The site on this target is marked by a single arginine, the only basic residue among those a binder meets here, with acidic, greasy and proline-rich surface around it. The target is 7,8-dihydroneopterin aldolase from Bacillales, an enzyme of folate biosynthesis. The binder is a 68-residue minibinder.

Target sequence: MDSIRITGMVFFGYHGVFAEEQKIGQRFYVNVELYLDLAAAALSDEVSDTVDYGQVYKLVRDIVEGEPKKLIEAVAGEISNRVFAEYPQVMRIVVEVIKPSAPVPGIFDQVSARLDRNRNRNSADLPVQDTGSEVHPSERS

Starting design: MTVPELTENFRRIARPYVRRQRSLLRELAASSGGRDRRDIIREILRNYERFQGQFLLFLIQVSQVLEQ

Predicted structure:
Amino acid sequence: MDSIRITGMVFFGYHGVFAEEQKIGQRFYVNVELYLDLAAAALSDEVSDTVDYGQVYKLVRDIVEGEPKKLIEAVAGEISNRVFAEYPQVMRIVVEVIKPSAPVPGIFDQVSARLDRNRNRNSADLPVQDTGSEVHPSERS
Amino acid sequence: MTVPELTENFRRIARPYVRRQRSLLRELAASSGGRDRRDIIREILRNYERFQGQFLLFLIQVSQVLEQ
């Protein structure tokens, strides 16, 4: 399936479960891949036939630089939800939110949350089936 | 652990990050070419980010001791 990728987005935010993270803040990296049919845009050369990745960048920035969340899973979830709401042609999104300064003892590069969501019309069609966990952040951070 | 013990432990953990940053700064000063410099600056940032994680952990640990 065709896609548009925006990788290496960098923002300063205050997400985290610890008060020290919420006061001091840290850098967050975001990668997004939007899956949609690009055949029309590839033929028409019209901006209206695709997703404006400049607007997606601003949407991501507003979320990551906005109200702090405890979990990077929740940040990724909000990005996914907002993209689906604002860009009907997006059929699937992969969102990765990276926390390079996670306050965890040990030797590693970074911690990240990666969400892979289909627009999933089945869940929207049958709300009584909301026992599945498509975007449920871990209670751990 | 006591606050003095946490502080000494953090100094021990911090030393390799300080050494690496100094080494990277020397490499930057000696470098030529824009691509080489950008790569070194990227490593400087990555080293800082890892250090910041350890520093936040230290602050969390001190706060937990002071709450007891």

That arginine is the target's R27, on a strand beside Y29. In the starting design, the binder's second helix supplies the whole interface. Its E49 forms a salt bridge with R27, hydrogen-bonds to Y29, lies against Y29 and P100, and makes a hydrogen bond from its own backbone to S101. Further along the helix, L56, L57 and I60 cover the target's E20, I24, F18, P103 and P105.

Everything here is computed, not measured: the structures are predicted, and each effect on binding is judged from how a structure prediction model rates the interface. Each variant is compared with the running best, which at first is the starting design.

**R46V/R50D/S63G**

All three swaps fall on helix 2 of the binder. R46 only grazes the target's Q110, R50 forms a salt bridge with D109, and S63 hydrogen-bonds to E20. The variant scores below the running best and is set aside. The model finds no placement it trusts, so new contacts cannot be read. A likely factor is charge: D50 would set an acid against the acidic D109.

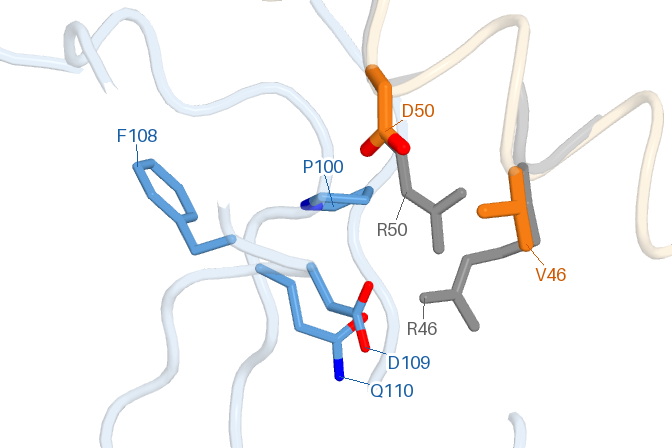
Close-up of R50D and R46V, with the variant laid onto the earlier design's pose, near the target's P100, F108, D109 and Q110. Only one of the repeated predictions is pictured each time, with dashes for its possible hydrogen bonds; the text counts only contacts that most of the models share.

**L45F/L57E/I60V**

On the same helix, L45 brushes the target's R27 and Y29, L57 rests on P103 and P105, and I60 sits among F18, E20 and P103. With all three changed, predicted affinity decreases, and the running best stands. The variant's pose is too uncertain to show what replaces these contacts. The likeliest problem is E57, which would put a charge against two nonpolar prolines, though the swaps are not tested separately.

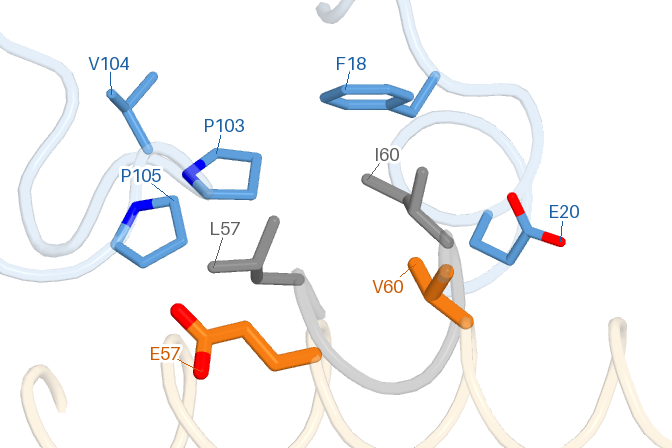
Close-up of L57E and I60V near the target's F18, E20, P103, V104 and P105.

**L59F/S63T**

L59 lies at the margin of the interface, just reaching the target's E20 and I24, while S63 holds its hydrogen bond to E20. The pair underperforms the running best in silico and is not kept. No dependable pose emerges. F59 is bulkier than leucine and may fit poorly, but the contacts do not settle which swap matters.

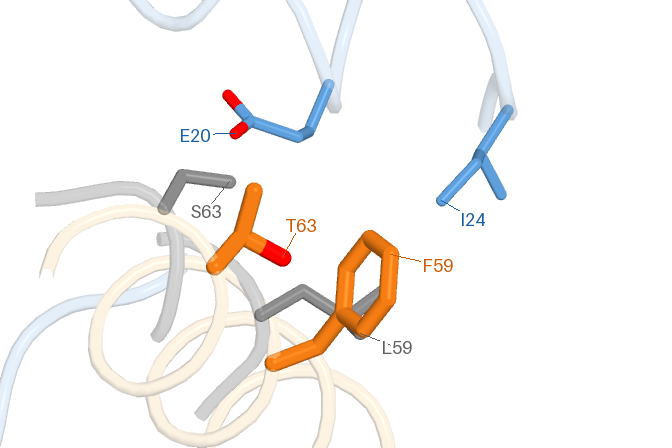
Close-up of L59F and S63T near the target's E20 and I24.

**R50E/Q52M/L56A/I60L**

This variant alters four contact positions on helix 2. R50 pairs with the target's D109. Q52 lies against S101 and hydrogen-bonds both to it and to the backbone of G25. L56 covers E20 and I24, and I60 covers F18, E20 and P103. By the score the variant is inferior, so the design is unchanged. Its contacts cannot be read with confidence. E50 probably repels D109, as an aspartate there would, but the other three swaps may contribute.

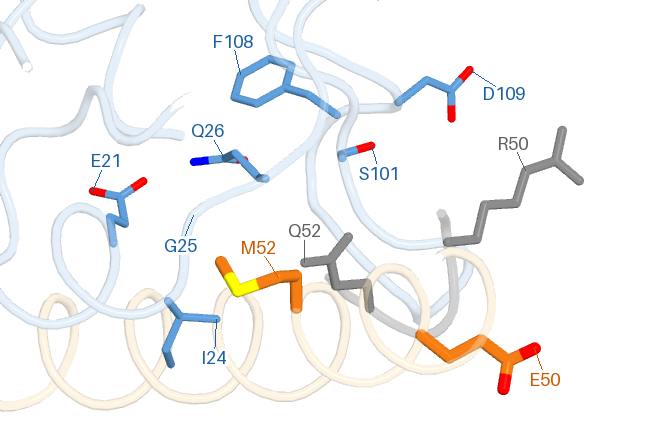
Close-up of Q52M and R50E near the target's E21, I24, G25, Q26, S101, F108 and D109.

**R46A/E49D**

R46 grazes the target's Q110. E49 carries the salt bridge with R27, the hydrogen bond and contact to Y29, the contact with P100 and the backbone hydrogen bond to S101. This variant scores level with the running best, which is retained. A46 has no steady contact. D49 keeps the salt bridge, P100 and the backbone bond to S101 but loses Y29, and the unchanged R50 loses its salt bridge with D109. Aspartate keeps the negative charge on a shorter side chain, which may explain why R27 is held while Y29 is not.

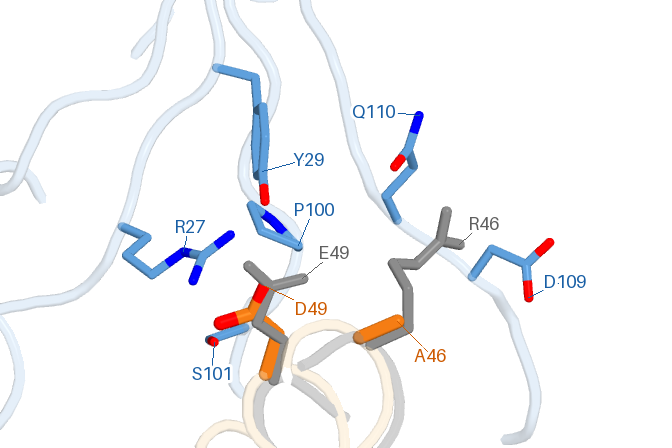
Close-up of E49D and R46A near the target's R27, Y29, P100, S101, D109 and Q110.

**Q52K**

A single swap at mid-helix replaces Q52, which touches the target's S101 and hydrogen-bonds to it and to the backbone of G25. Predicted affinity decreases, and glutamine stays. The model gives no reliable position for K52. Lysine can also donate hydrogen bonds, so the contacts alone do not explain the loss.

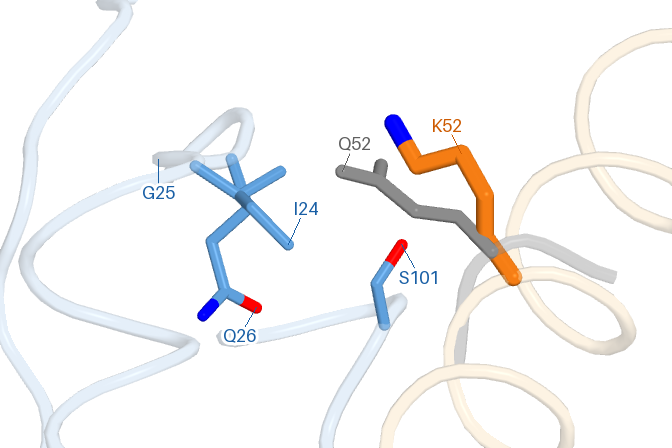
Close-up of Q52K near the target's I24, G25, Q26 and S101.

**R11L/R46A**

R11 is on helix 1 of the binder, with no steady contact to the target; R46, on helix 2, merely grazes Q110. Together the swaps score below the running best and are dropped. The pose is again unreliable. R46A also appears in the variant that scores level, alongside E49D, so it is not harmful in every setting. Nothing in the contacts shows why this pairing does worse.

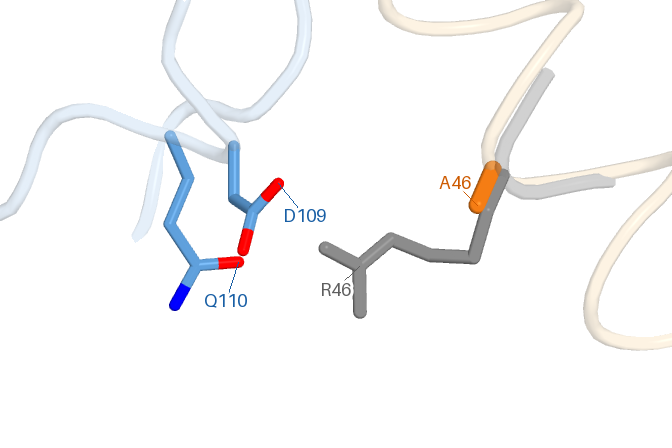
Close-up of R46A near the target's D109 and Q110.

**L45W/R50F/L59R/I60Y**

Four helix 2 positions change. L45 skims the target's R27 and Y29, R50 pairs with D109, L59 just reaches E20 and I24, and I60 fills the space by F18, E20 and P103. The variant is inferior by the score, and the running best carries on. Its binding mode is not predicted with confidence. One plausible cost is at F50, which has no polar group to offer D109, but the swaps cannot be separated.

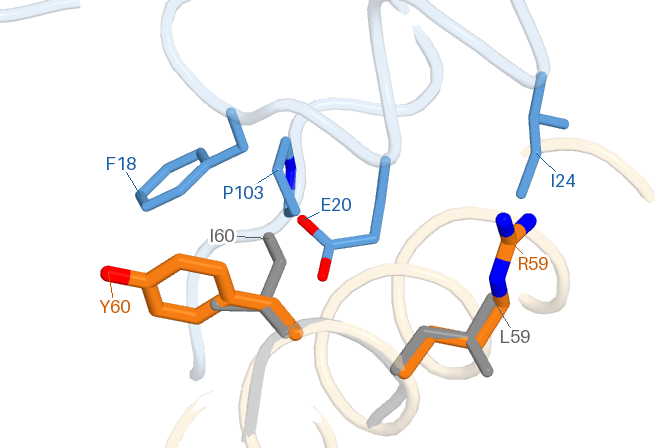
Close-up of I60Y and L59R, with the variant laid onto the earlier design's pose, near the target's F18, E20, I24 and P103.

**R46L/L57Q/L59F/I60Q**

R46 and L59 make only marginal contact, with the target's Q110 and with E20 and I24 respectively. L57 sits on P103 and P105, and I60 on F18, E20 and P103. This combination underperforms in silico and goes no further. No trustworthy pose shows the new contacts. Q57 and Q60 would place polar side chains on largely nonpolar surface, a likely though unisolated cause.

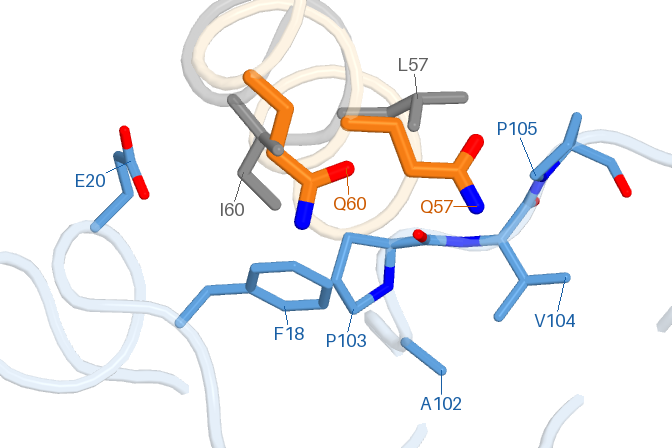
Close-up of L57Q and I60Q, with the variant laid onto the earlier design's pose, near the target's F18, E20, A102, P103, V104 and P105.

**S63R**

S63, near the end of helix 2, has one contact, a hydrogen bond to the target's E20. Its swap to arginine outperforms the running best in silico and is carried forward. R63 lies against E20 and forms a salt bridge with it. The gain probably comes from opposite charge, since a long basic side chain suits an acidic partner better than a small neutral one.

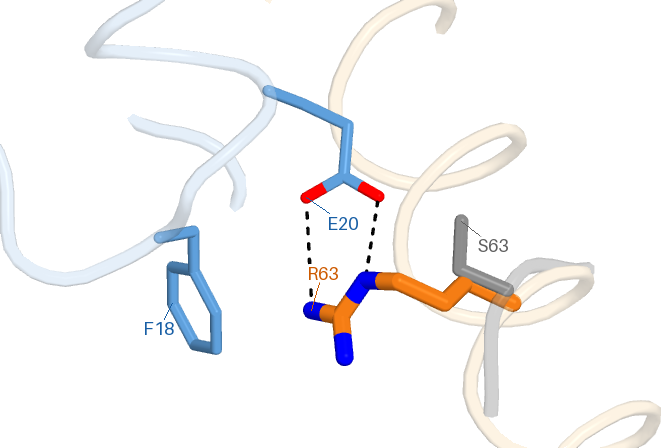
Close-up of S63R near the target's F18 and E20.

**I40L/E49D/Q52K**

I40 is on helix 2 but away from the target. E49 makes its usual contacts with R27, Y29, P100 and S101. Q52 lies against the target's Q26 and S101 and hydrogen-bonds to S101 and to the backbone of G25. The variant is superior by the score and becomes the running best. L40 still touches nothing. D49 keeps R27, P100 and its backbone bond to S101 but gives up Y29, while K52 keeps all but the hydrogen bond to S101. The listed contacts shrink, so they do not explain the gain. Q52K scores worse alone in the starting design, so its effect seems to depend on its surroundings.

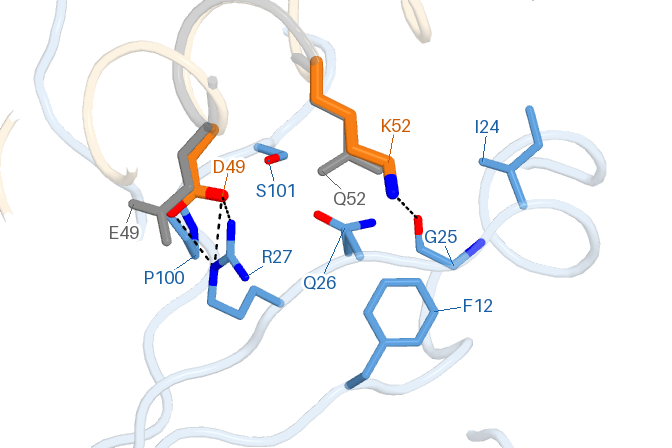
Close-up of E49D and Q52K near the target's F12, I24, G25, Q26, R27, P100 and S101.

**M1Q/R35A/L45M/Y48E**

M1, in the N-terminal loop, and R35, on helix 2, have no steady contact with the target. L45 and Y48 each only skim R27. Here the score rises far above the running best, and all four swaps are kept. M45 now lies against the target's V10 and R27, and E48 forms a salt bridge with R27. D49 regains its hydrogen bond to Y29 and rests on R27, while K52 trades Q26 for I24. A second acid facing R27 is the likeliest contributor, though no variant isolates it.

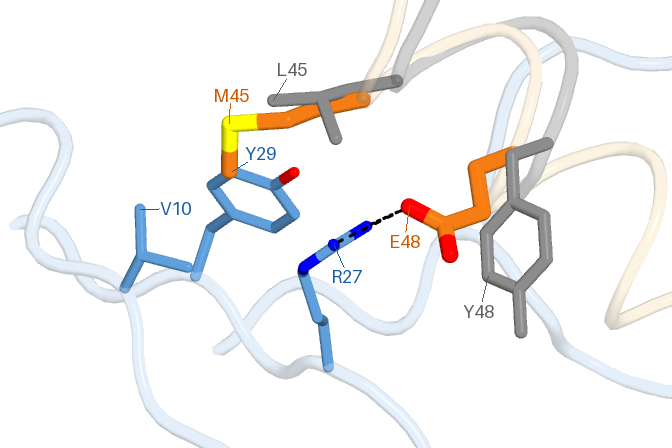
Close-up of L45M and Y48E near the target's V10, R27 and Y29.

**L25K/R50H**

L25, on helix 1, does not touch the target, whereas R50 holds its salt bridge with D109. Predicted affinity increases with this pair, which joins the running best. K25 remains without contact. H50 hydrogen-bonds to the backbone of D109 instead of pairing with its charge. Histidine is polar enough to keep a link there, but the contacts do not show which swap brings the gain.

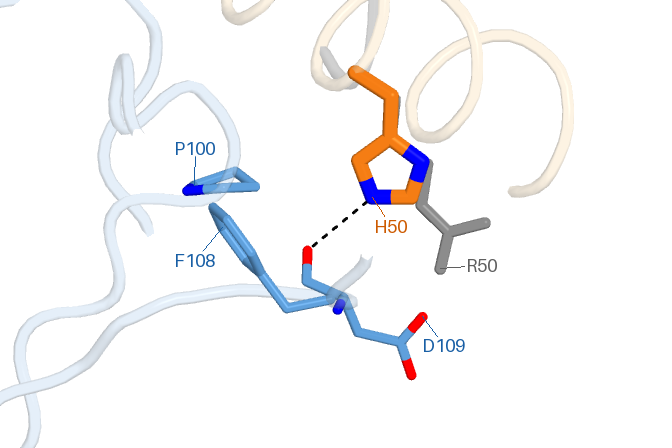
Close-up of R50H near the target's P100, F108 and D109.

**L56R**

L56 lies against the target's E20, E21 and I24, and this swap tests it alone. The variant scores far below the running best, so leucine stays. The model cannot place it with confidence. Arginine might be expected to suit the two glutamates, so the size of the drop suggests that nonpolar cover over I24 matters more.

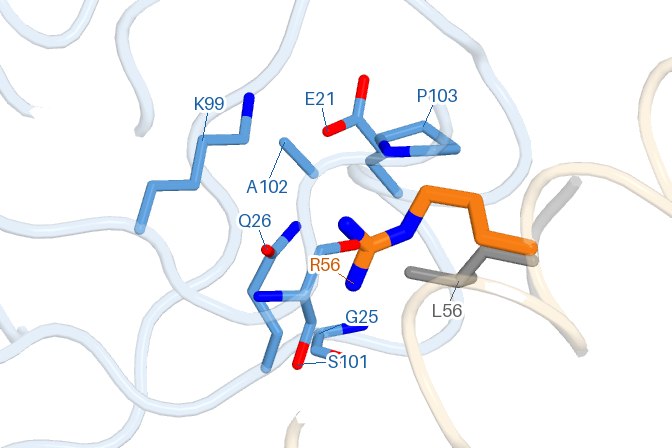
Close-up of L56R, with the variant laid onto the earlier design's pose, near the target's E21, G25, Q26, K99, S101, A102 and P103.

**R63Y**

R63 rests on the target's E20 and forms a salt bridge with it; tyrosine now takes its place. Predicted affinity decreases by a large margin, and R63 is retained. No confident binding mode is left to inspect. Tyrosine is neutral and cannot replace the salt bridge, which is the simplest explanation.

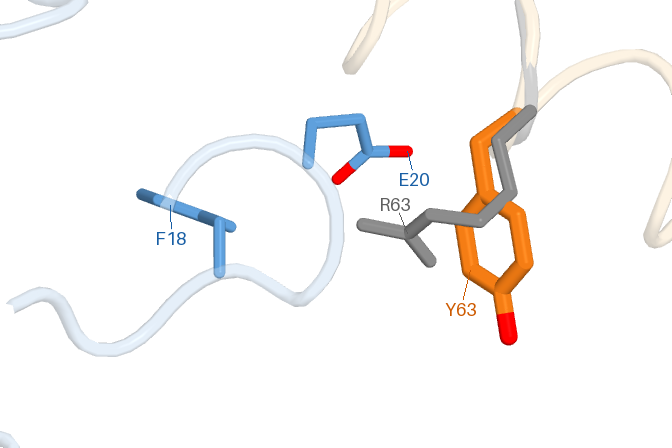
Close-up of R63Y, with the variant laid onto the earlier design's pose, near the target's F18 and E20.

**I60R**

I60 sits against the target's F18, E20 and P103, and arginine replaces it in this single swap. The variant is far inferior by the score and is rejected. Its pose is not reliable either. A charged side chain probably pays a price beside F18 and P103 that the nearby E20 does not repay.

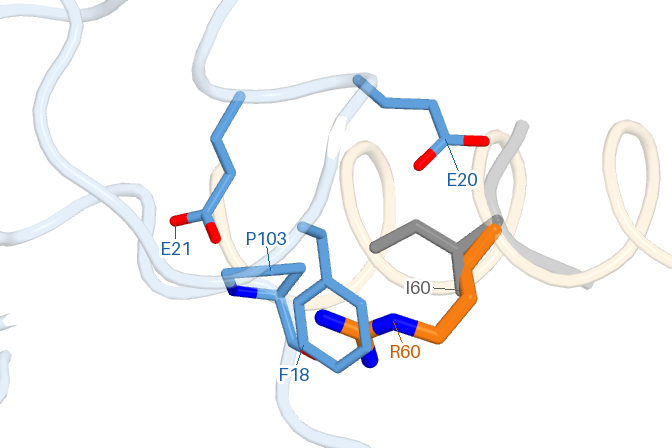
Close-up of I60R, with the variant laid onto the earlier design's pose, near the target's F18, E20, E21 and P103.

**The overall best and what the target wants**

The overall best is the design that takes in L25K/R50H. It scores far above the starting design, and its interface is predicted with confidence.

Final design: QTVPELTENFRRIARPYVRRQRSLKRELAASSGGADRRDLIREIMRNEDHFKGQFLLFLIQVRQVLEQ

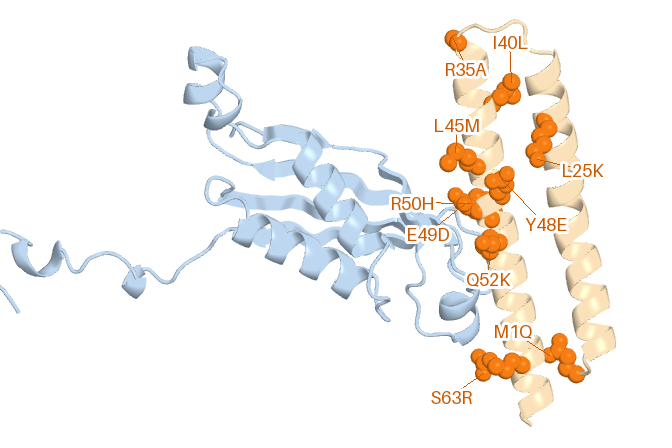
The whole final complex, target pale blue and binder pale orange, with the side chains that differ from the start as orange spheres.

Around the target's R27, the predictions favor acids. E48 and D49 both form salt bridges with it, and D49 also reaches Y29, P100 and S101. M45 adds contact with V10, R27 and Y29. These swaps arrive in groups, so their separate worth is unproven.

At the other end of the helix, the predictions favor a basic residue at 63 to answer E20. Arginine gains there on its own, and replacing it with tyrosine costs a great deal.

Between these ends, the target wants nonpolar side chains: L56 against I24, L57 against P103 and P105, and I60 by F18 and P103. Arginine at 56 or 60 is strongly disfavored even with glutamates nearby. Glutamate or glutamine at 57 appears only in losing groups, and so do the other replacements at 60, which makes leucine and isoleucine the safer choices.

Near D109, acids at 50 are best avoided, though they were never tested alone. Histidine is found in the best design, where R46 forms the salt bridge with D109. Position 52 calls for caution: lysine belongs to the best design, yet it scores worse when placed alone in the starting one. A swap there is best judged again whenever its neighbors change.